Q: The target is a glutaredoxin family protein from Mycobacteroides: MSDIVIYTSLVCHRCRAVKWHLDKLGVEYKEVRADLDAEARDLLLVKGYREVPVTRIGEEWIDGYRPDDLGAAVAALKGAA

The starting minibinder is: SEEFDREVDYAIRRLRKYGIRLDREEIETEDDFFDFALSAIKRAGNRDDEAMEFLVDIMDRLSARQ

The two are predicted to dock like this:
Amino acid sequence: MSDIVIYTSLVCHRCRAVKWHLDKLGVEYKEVRADLDAEARDLLLVKGYREVPVTRIGEEWIDGYRPDDLGAAVAALKGAA
Amino acid sequence: SEEFDREVDYAIRRLRKYGIRLDREEIETEDDFFDFALSAIKRAGNRDDEAMEFLVDIMDRLSARQ
């Protein structure tokens, strides 16, 4: 199971912003196209997310472009290792 | 469109406050604008979180009009 997963769609500038920030934080992540993967889309809807990006970092779920939350979640993940 | 041109011109002016300079002549589409702005933010490295938040807001406005 990947520690960091970003859910995206084909045309999504906010998704590109999140990936840019994760790259800046120096972490690896898996990208899942929620517009192409019905299981992923259904998972997001069950959790209450209706738009991408949604980023799972460890056990934290972050919707949208929220750099402070992304950074805090990455730091928490690295500290738990 | 005229709305696209206005938003891009506005965004270019505002991005200068973050030390970012874009060439309007190289920007024909929303994707061009985002690509060049993102690249410039990466190069500048200063106040890049603020610049990225502004860029995302502009792209949301451009998308909402389409």
């Amino acid at each position: 199971m990947s520690d960091i997963v970003i859910y995206t769609s084909l045309v999504c500038h906010r998704c590109r912003a999140v990936k840019w920030h994760l790259d800046k934080l120096g972490v690896e992540y898996k990208e899942v196209r929620a517009d192409l993967d019905a299981e992923a889309r259904d998972l997001l809807l069950v959790k209450g997310y209706r738009e991408v990006p949604v980023t799972r970092i460890g056990e934290e779920w972050i919707d949208g472009y929220r750099p402070d939350d992304l950074g805090a979640a990455v730091a928490a993940l690295k500290g738990a290792a | 469109s005229e709305e696209f041109d206005r938003e891009v011109d506005y965004a270019i002016r505002r991005l200068r406050k973050y030390g970012i300079r874009l060439d309007r002549e190289e920007i024909e589409t929303e994707d061009d604008f985002f690509d060049f702005a993102l690249s410039a933010i990466k190069r500048a490295g200063n106040r890049d979180d603020e610049a990225m938040e502004f860029l995302v807001d502009i792209m949301d406005r451009l998308s909402a009009r389409q």

A: Every structure and effect on binding described here comes from computation, not experiment.

Q: The first round changes the binder's E to A at position 53 and V to K at 56. E53 grazes target Y65 and P67, while V56 rests against target R14. What happens to affinity?

A: Predicted affinity falls, and no reliable pose emerges. Lysine may repel R14, though neither edit is isolated.

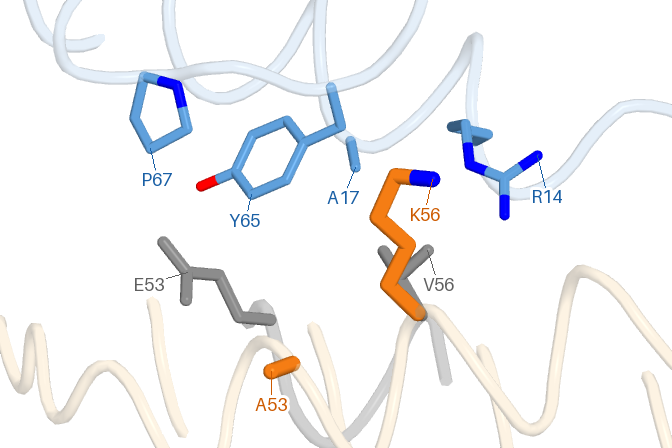
V56K and E53A are overlaid on the earlier pose near target R14, Y65 and P67, with old side chains gray, new ones orange and target residues blue. Each close-up shows one of several predicted models, with close polar atoms joined by dashes; the text follows the consensus of the predictions, so the two can differ.

Q: Binder D48 touches target W20 and forms a salt bridge with target K24. Does D to I at position 48 improve or worsen binding?

A: It worsens predicted binding and leaves the placement uncertain, plausibly because isoleucine cannot pair with lysine's charge.

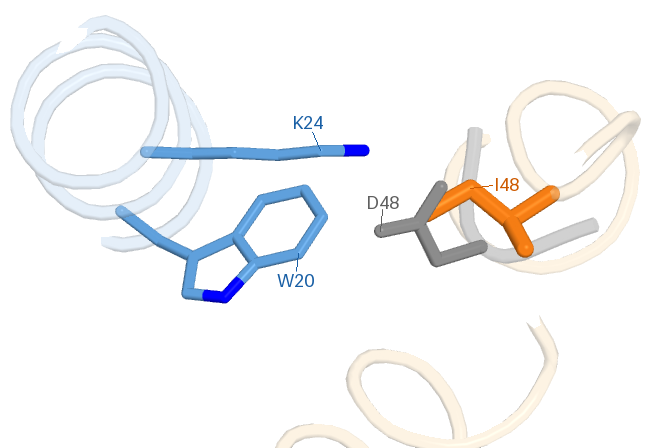
D48I is shown beside target W20 and K24.

Q: Next come E to D at position 30, D to S at 31 and M to K at 52. The first two positions brush target H13, and M52 lies against target A17, W20 and Y65. True or false: affinity rises.

A: False; predicted affinity drops, with no dependable pose. Burying a charge in that hydrophobic patch could be costly, but the other edits may contribute.

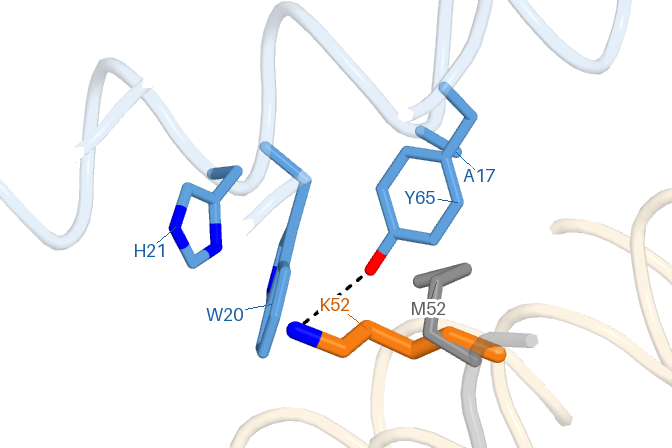
M52K is shown among target A17, W20, H21 and Y65.

Q: What about L to E at position 38, D to H at 48 and D to S at 49? L38 and D48 touch target W20, both aspartates pair with target K24, and D49 sits near target D68.

A: Together they reduce predicted affinity, and the pose is unresolved. Losing a hydrophobic contact and both salt bridges may explain it.

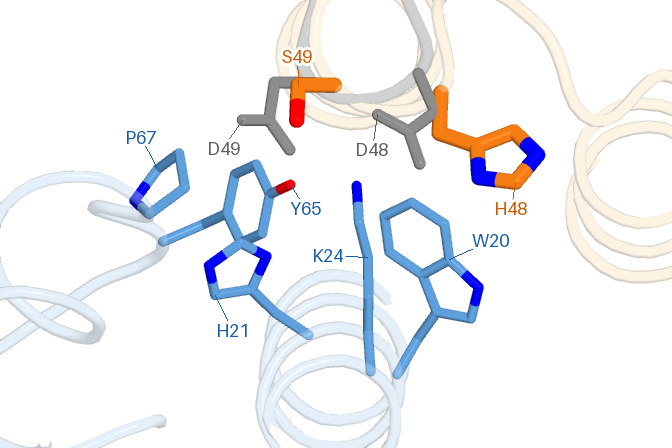
D49S and D48H appear near target W20, K24 and P67.

Q: Does M to F at position 52, facing target A17, W20 and Y65, help or hurt?

A: It hurts modelled binding, with no clear placement. A rigid ring may fit poorly where methionine can bend.

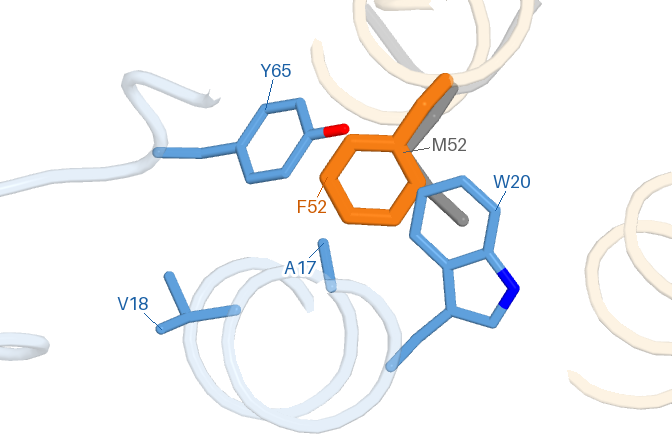
M52F is overlaid on the earlier pose beside target A17, W20 and Y65.

Q: Binder D49 pairs with target K24 but lies near the negative target D68. True or false: D to T at position 49 boosts affinity.

A: True, predicted affinity rises greatly, and this becomes the reference. Binder T49 and E53 now rest on target P67, while binder V56 leaves target R14. Relieved repulsion and new packing probably outweigh the lost salt bridge.

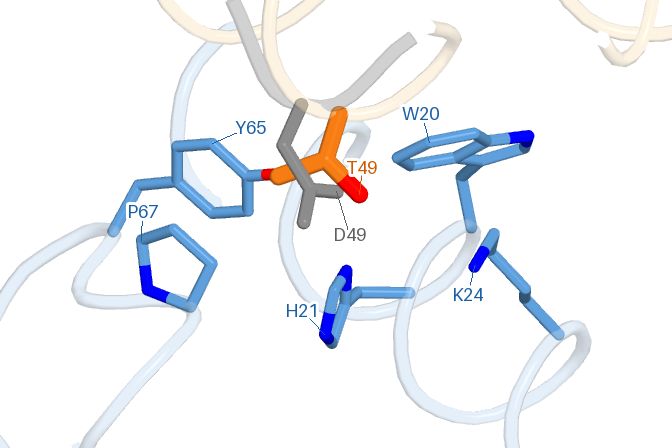
D49T is shown near target H21, K24 and P67.

Q: What follows from D to E at position 35, L to A at 38 and T to E at 49? The old residues meet target R16, W20 and P67, respectively.

A: Predicted affinity falls sharply. Binder E35 loses the R16 salt bridge, and A38 trades packing on W20 for a backbone hydrogen bond. Binder E49 reaches target H21, P67 and K24 but returns negative charge near D68. Any of these edits could be responsible.

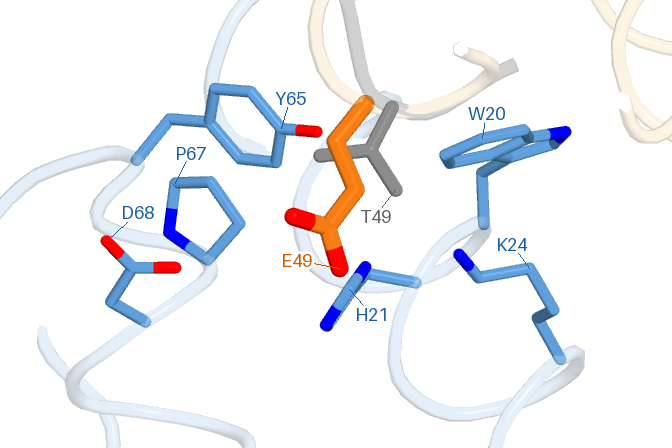
T49E is shown near target H21, K24, P67 and D68.

Q: Take E to D at position 30, D to Y at 31 and D to L at 60. E30 grazes target H13, D31 hydrogen-bonds to it, and D60 pairs with target R14. Is binding better or worse?

A: It is predicted to be much worse, without a trustworthy pose. Tyrosine's bulk or leucine's lack of polarity might be to blame.

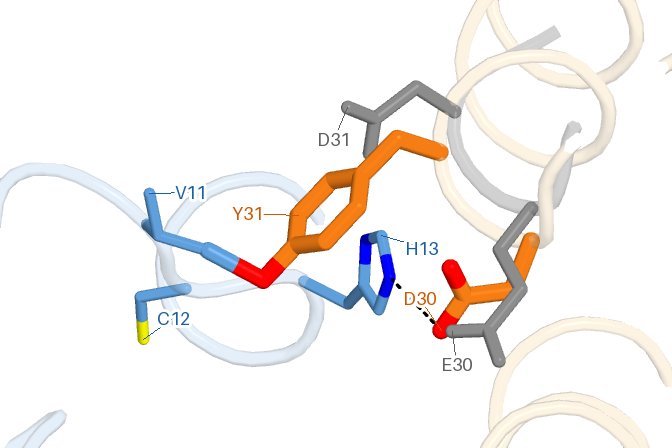
D31Y and E30D appear beside target V11, C12 and H13.

Q: Now D to N at position 31, which bonds to target H13, joins M to F at 52, against target A17, W20 and Y65. True or false: affinity increases.

A: False; computed affinity drops steeply, and the placement is unclear. Phenylalanine is the likelier cause, having already fared poorly alone.

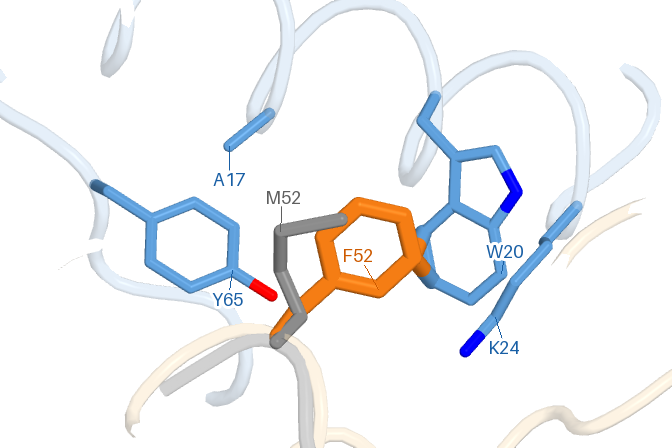
M52F is shown among target A17, W20, K24 and Y65.

Q: Binder I41 touches target W20, and binder D60 pairs with target R14. What do I to L at position 41 and D to N at 60 do?

A: They raise predicted affinity, and both enter the reference. Binder L41 stays on W20, while N60 only grazes R14. Binder T49 gains target H21 and binder V56 regains R14, though binder K42 leaves W20. The helices may sit more snugly, but neither edit can take sole credit.

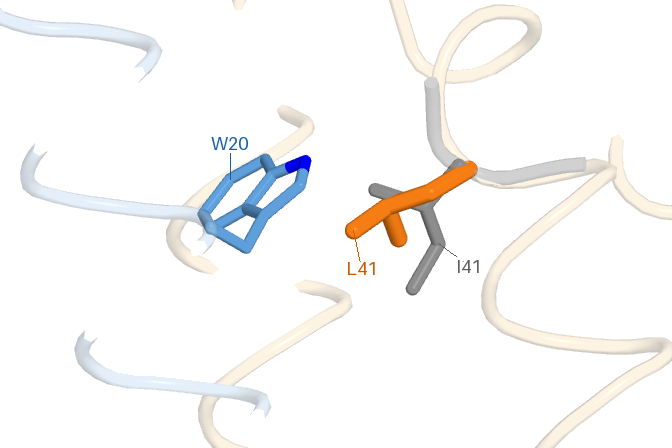
I41L is shown against target W20.

Q: Does L to M at position 38, also against target W20, improve or worsen binding?

A: Neither; the prediction is about level, so the reference keeps leucine. Methionine also covers W20, suggesting that either hydrophobic chain serves.

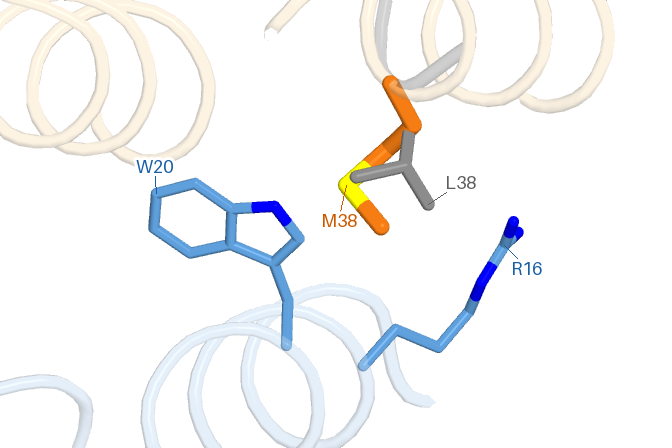
L38M is shown beside target R16 and W20.

Q: Binder E53 rests on target P67. True or false: E to D at position 53 strengthens binding.

A: False; modelled binding weakens greatly, with no settled pose. The charge is unchanged, so aspartate's shorter reach or poorer helix formation may matter.

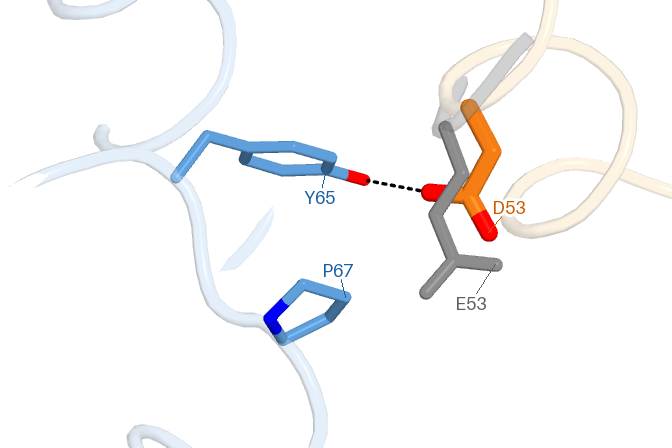
E53D is shown near target Y65 and P67.

Q: What happens with L to M at position 38, on target W20, plus E to F at 53, on target P67?

A: Predicted affinity drops sharply. Binder M38 keeps W20 and F53 contacts target Y65 and P67, but binder T49 loses target H21 and binder V56 loses Y65. Since methionine alone looks neutral, the ring probably disturbs neighbouring contacts.

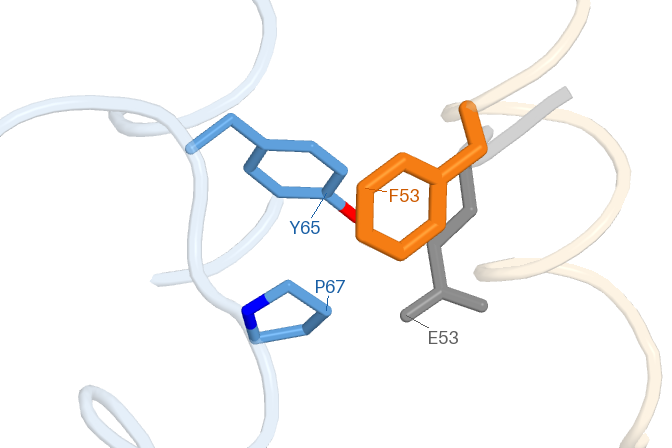
E53F is shown near target Y65 and P67.

Q: Consider R to K at position 47, E to T at 53 and N to D at 60. R47, in a loop, has no steady partner, E53 touches target P67, and N60 brushes target R14. Does binding improve or worsen?

A: It worsens greatly in the prediction. Binder K47 contacts target K24, T53 grazes target Y65 and P67, and D60 bonds to target H13 and R14. However, binder L41 and D48 both come off target W20, which may outweigh the gains.

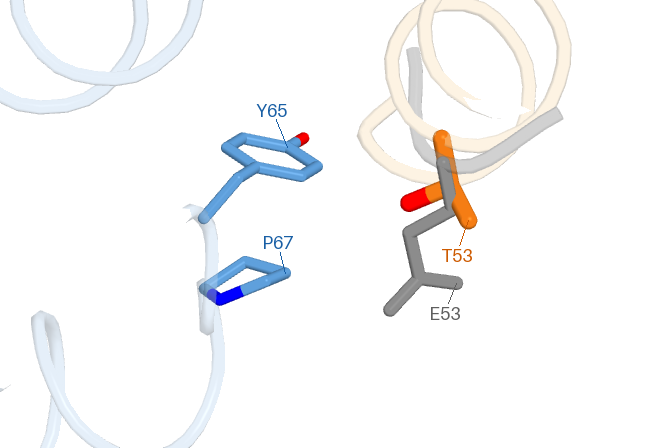
E53T is shown near target Y65 and P67.

Q: Binder M59 lies against target H13. True or false: M to Q at position 59 boosts affinity.

A: False; expected affinity falls a long way, with no reliable pose. A polar amide probably covers the histidine ring less well than methionine does.

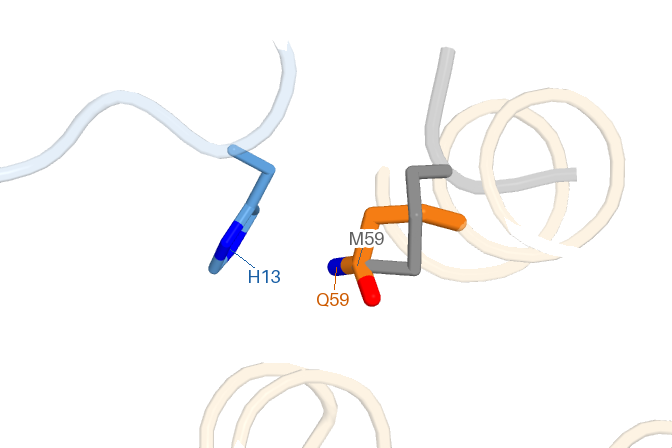
M59Q is shown beside target H13.

Q: What about V to I at position 56, against target R14 and Y65, with M to Q at 59, against target H13?

A: Predicted affinity is again far lower, and the placement uncertain. Glutamine alone could account for that, so isoleucine's effect is unclear.

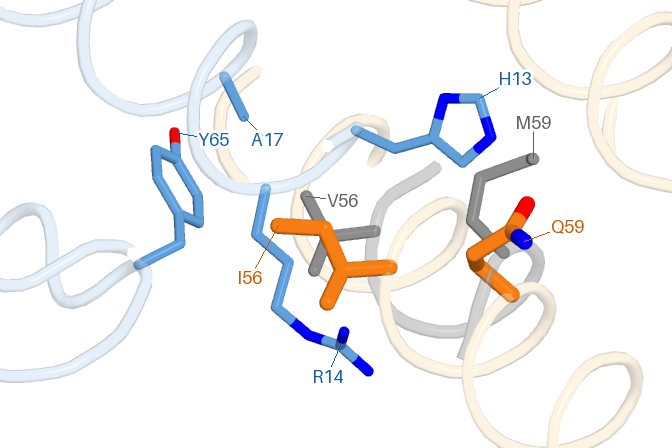
V56I and M59Q appear near target H13, R14 and Y65.

Q: Binder N60 only skims target R14. Does N to F at position 60 help or hurt?

A: It hurts computed binding badly, leaving no convincing pose. A large nonpolar ring may suit this polar edge poorly.

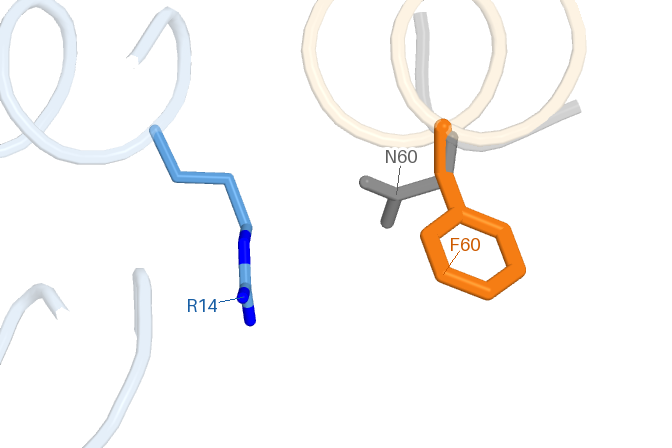
N60F is overlaid on the earlier pose beside target R14.

Q: Take E to T at position 53, N to D at 60 and R to N at 65. E53 touches target P67, N60 grazes target R14, and binder R65 has no steady partner. True or false: affinity goes up.

A: True, predicted affinity rises, making this the reference. Binder D60 hydrogen-bonds to target H13 and forms a salt bridge with R14. Binder T53 skims target Y65 and P67, and binder N65 still lacks a partner. Binder D31 loses its bond to H13, and V56 leaves R14.

The same edits at 53 and 60 fare far worse alongside R to K at 47, so that edit may harm, the one at 65 may help, or both. The contacts don't settle it.

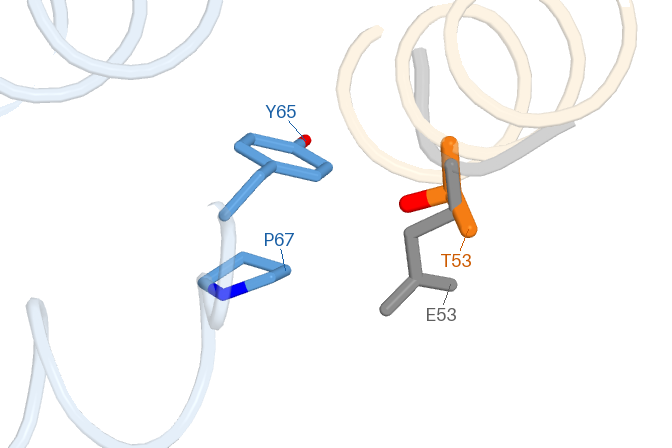
E53T is shown beside target Y65 and P67.

Q: Which design comes out best overall?

A: This last one, predicted to bind far better than the start. It carries L41, T49, T53 and N65, with D60 restored: SEEFDREVDYAIRRLRKYGIRLDREEIETEDDFFDFALSALKRAGNRDTEAMTFLVDIMDRLSANQ

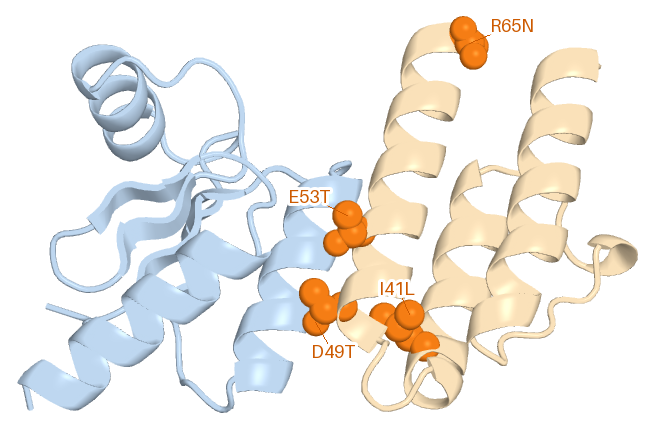
The final complex has the target in pale blue and the binder in pale orange, with side chains that differ from the start as orange spheres.

Q: What does this target want from a binder?

A: The predictions favor a hydrophobic centre. That means binder leucine or methionine at 38 and leucine at 41 on target W20, flexible M52 among target A17, W20 and Y65, and V56 on target Y65. Binder F34 and M59 cover target H13.

Around it, they favor binder aspartates at 35, 48 and 60, facing target R16, K24 and R14, though asparagine also serves at 60. The clearest single gain is small, neutral threonine at 49, beside target H21 and P67.

They disfavor negative charge near target D68, lysine or phenylalanine at binder position 52, aspartate or phenylalanine at 53, glutamine at 59, large hydrophobic residues at 60, and edits that uncover target W20.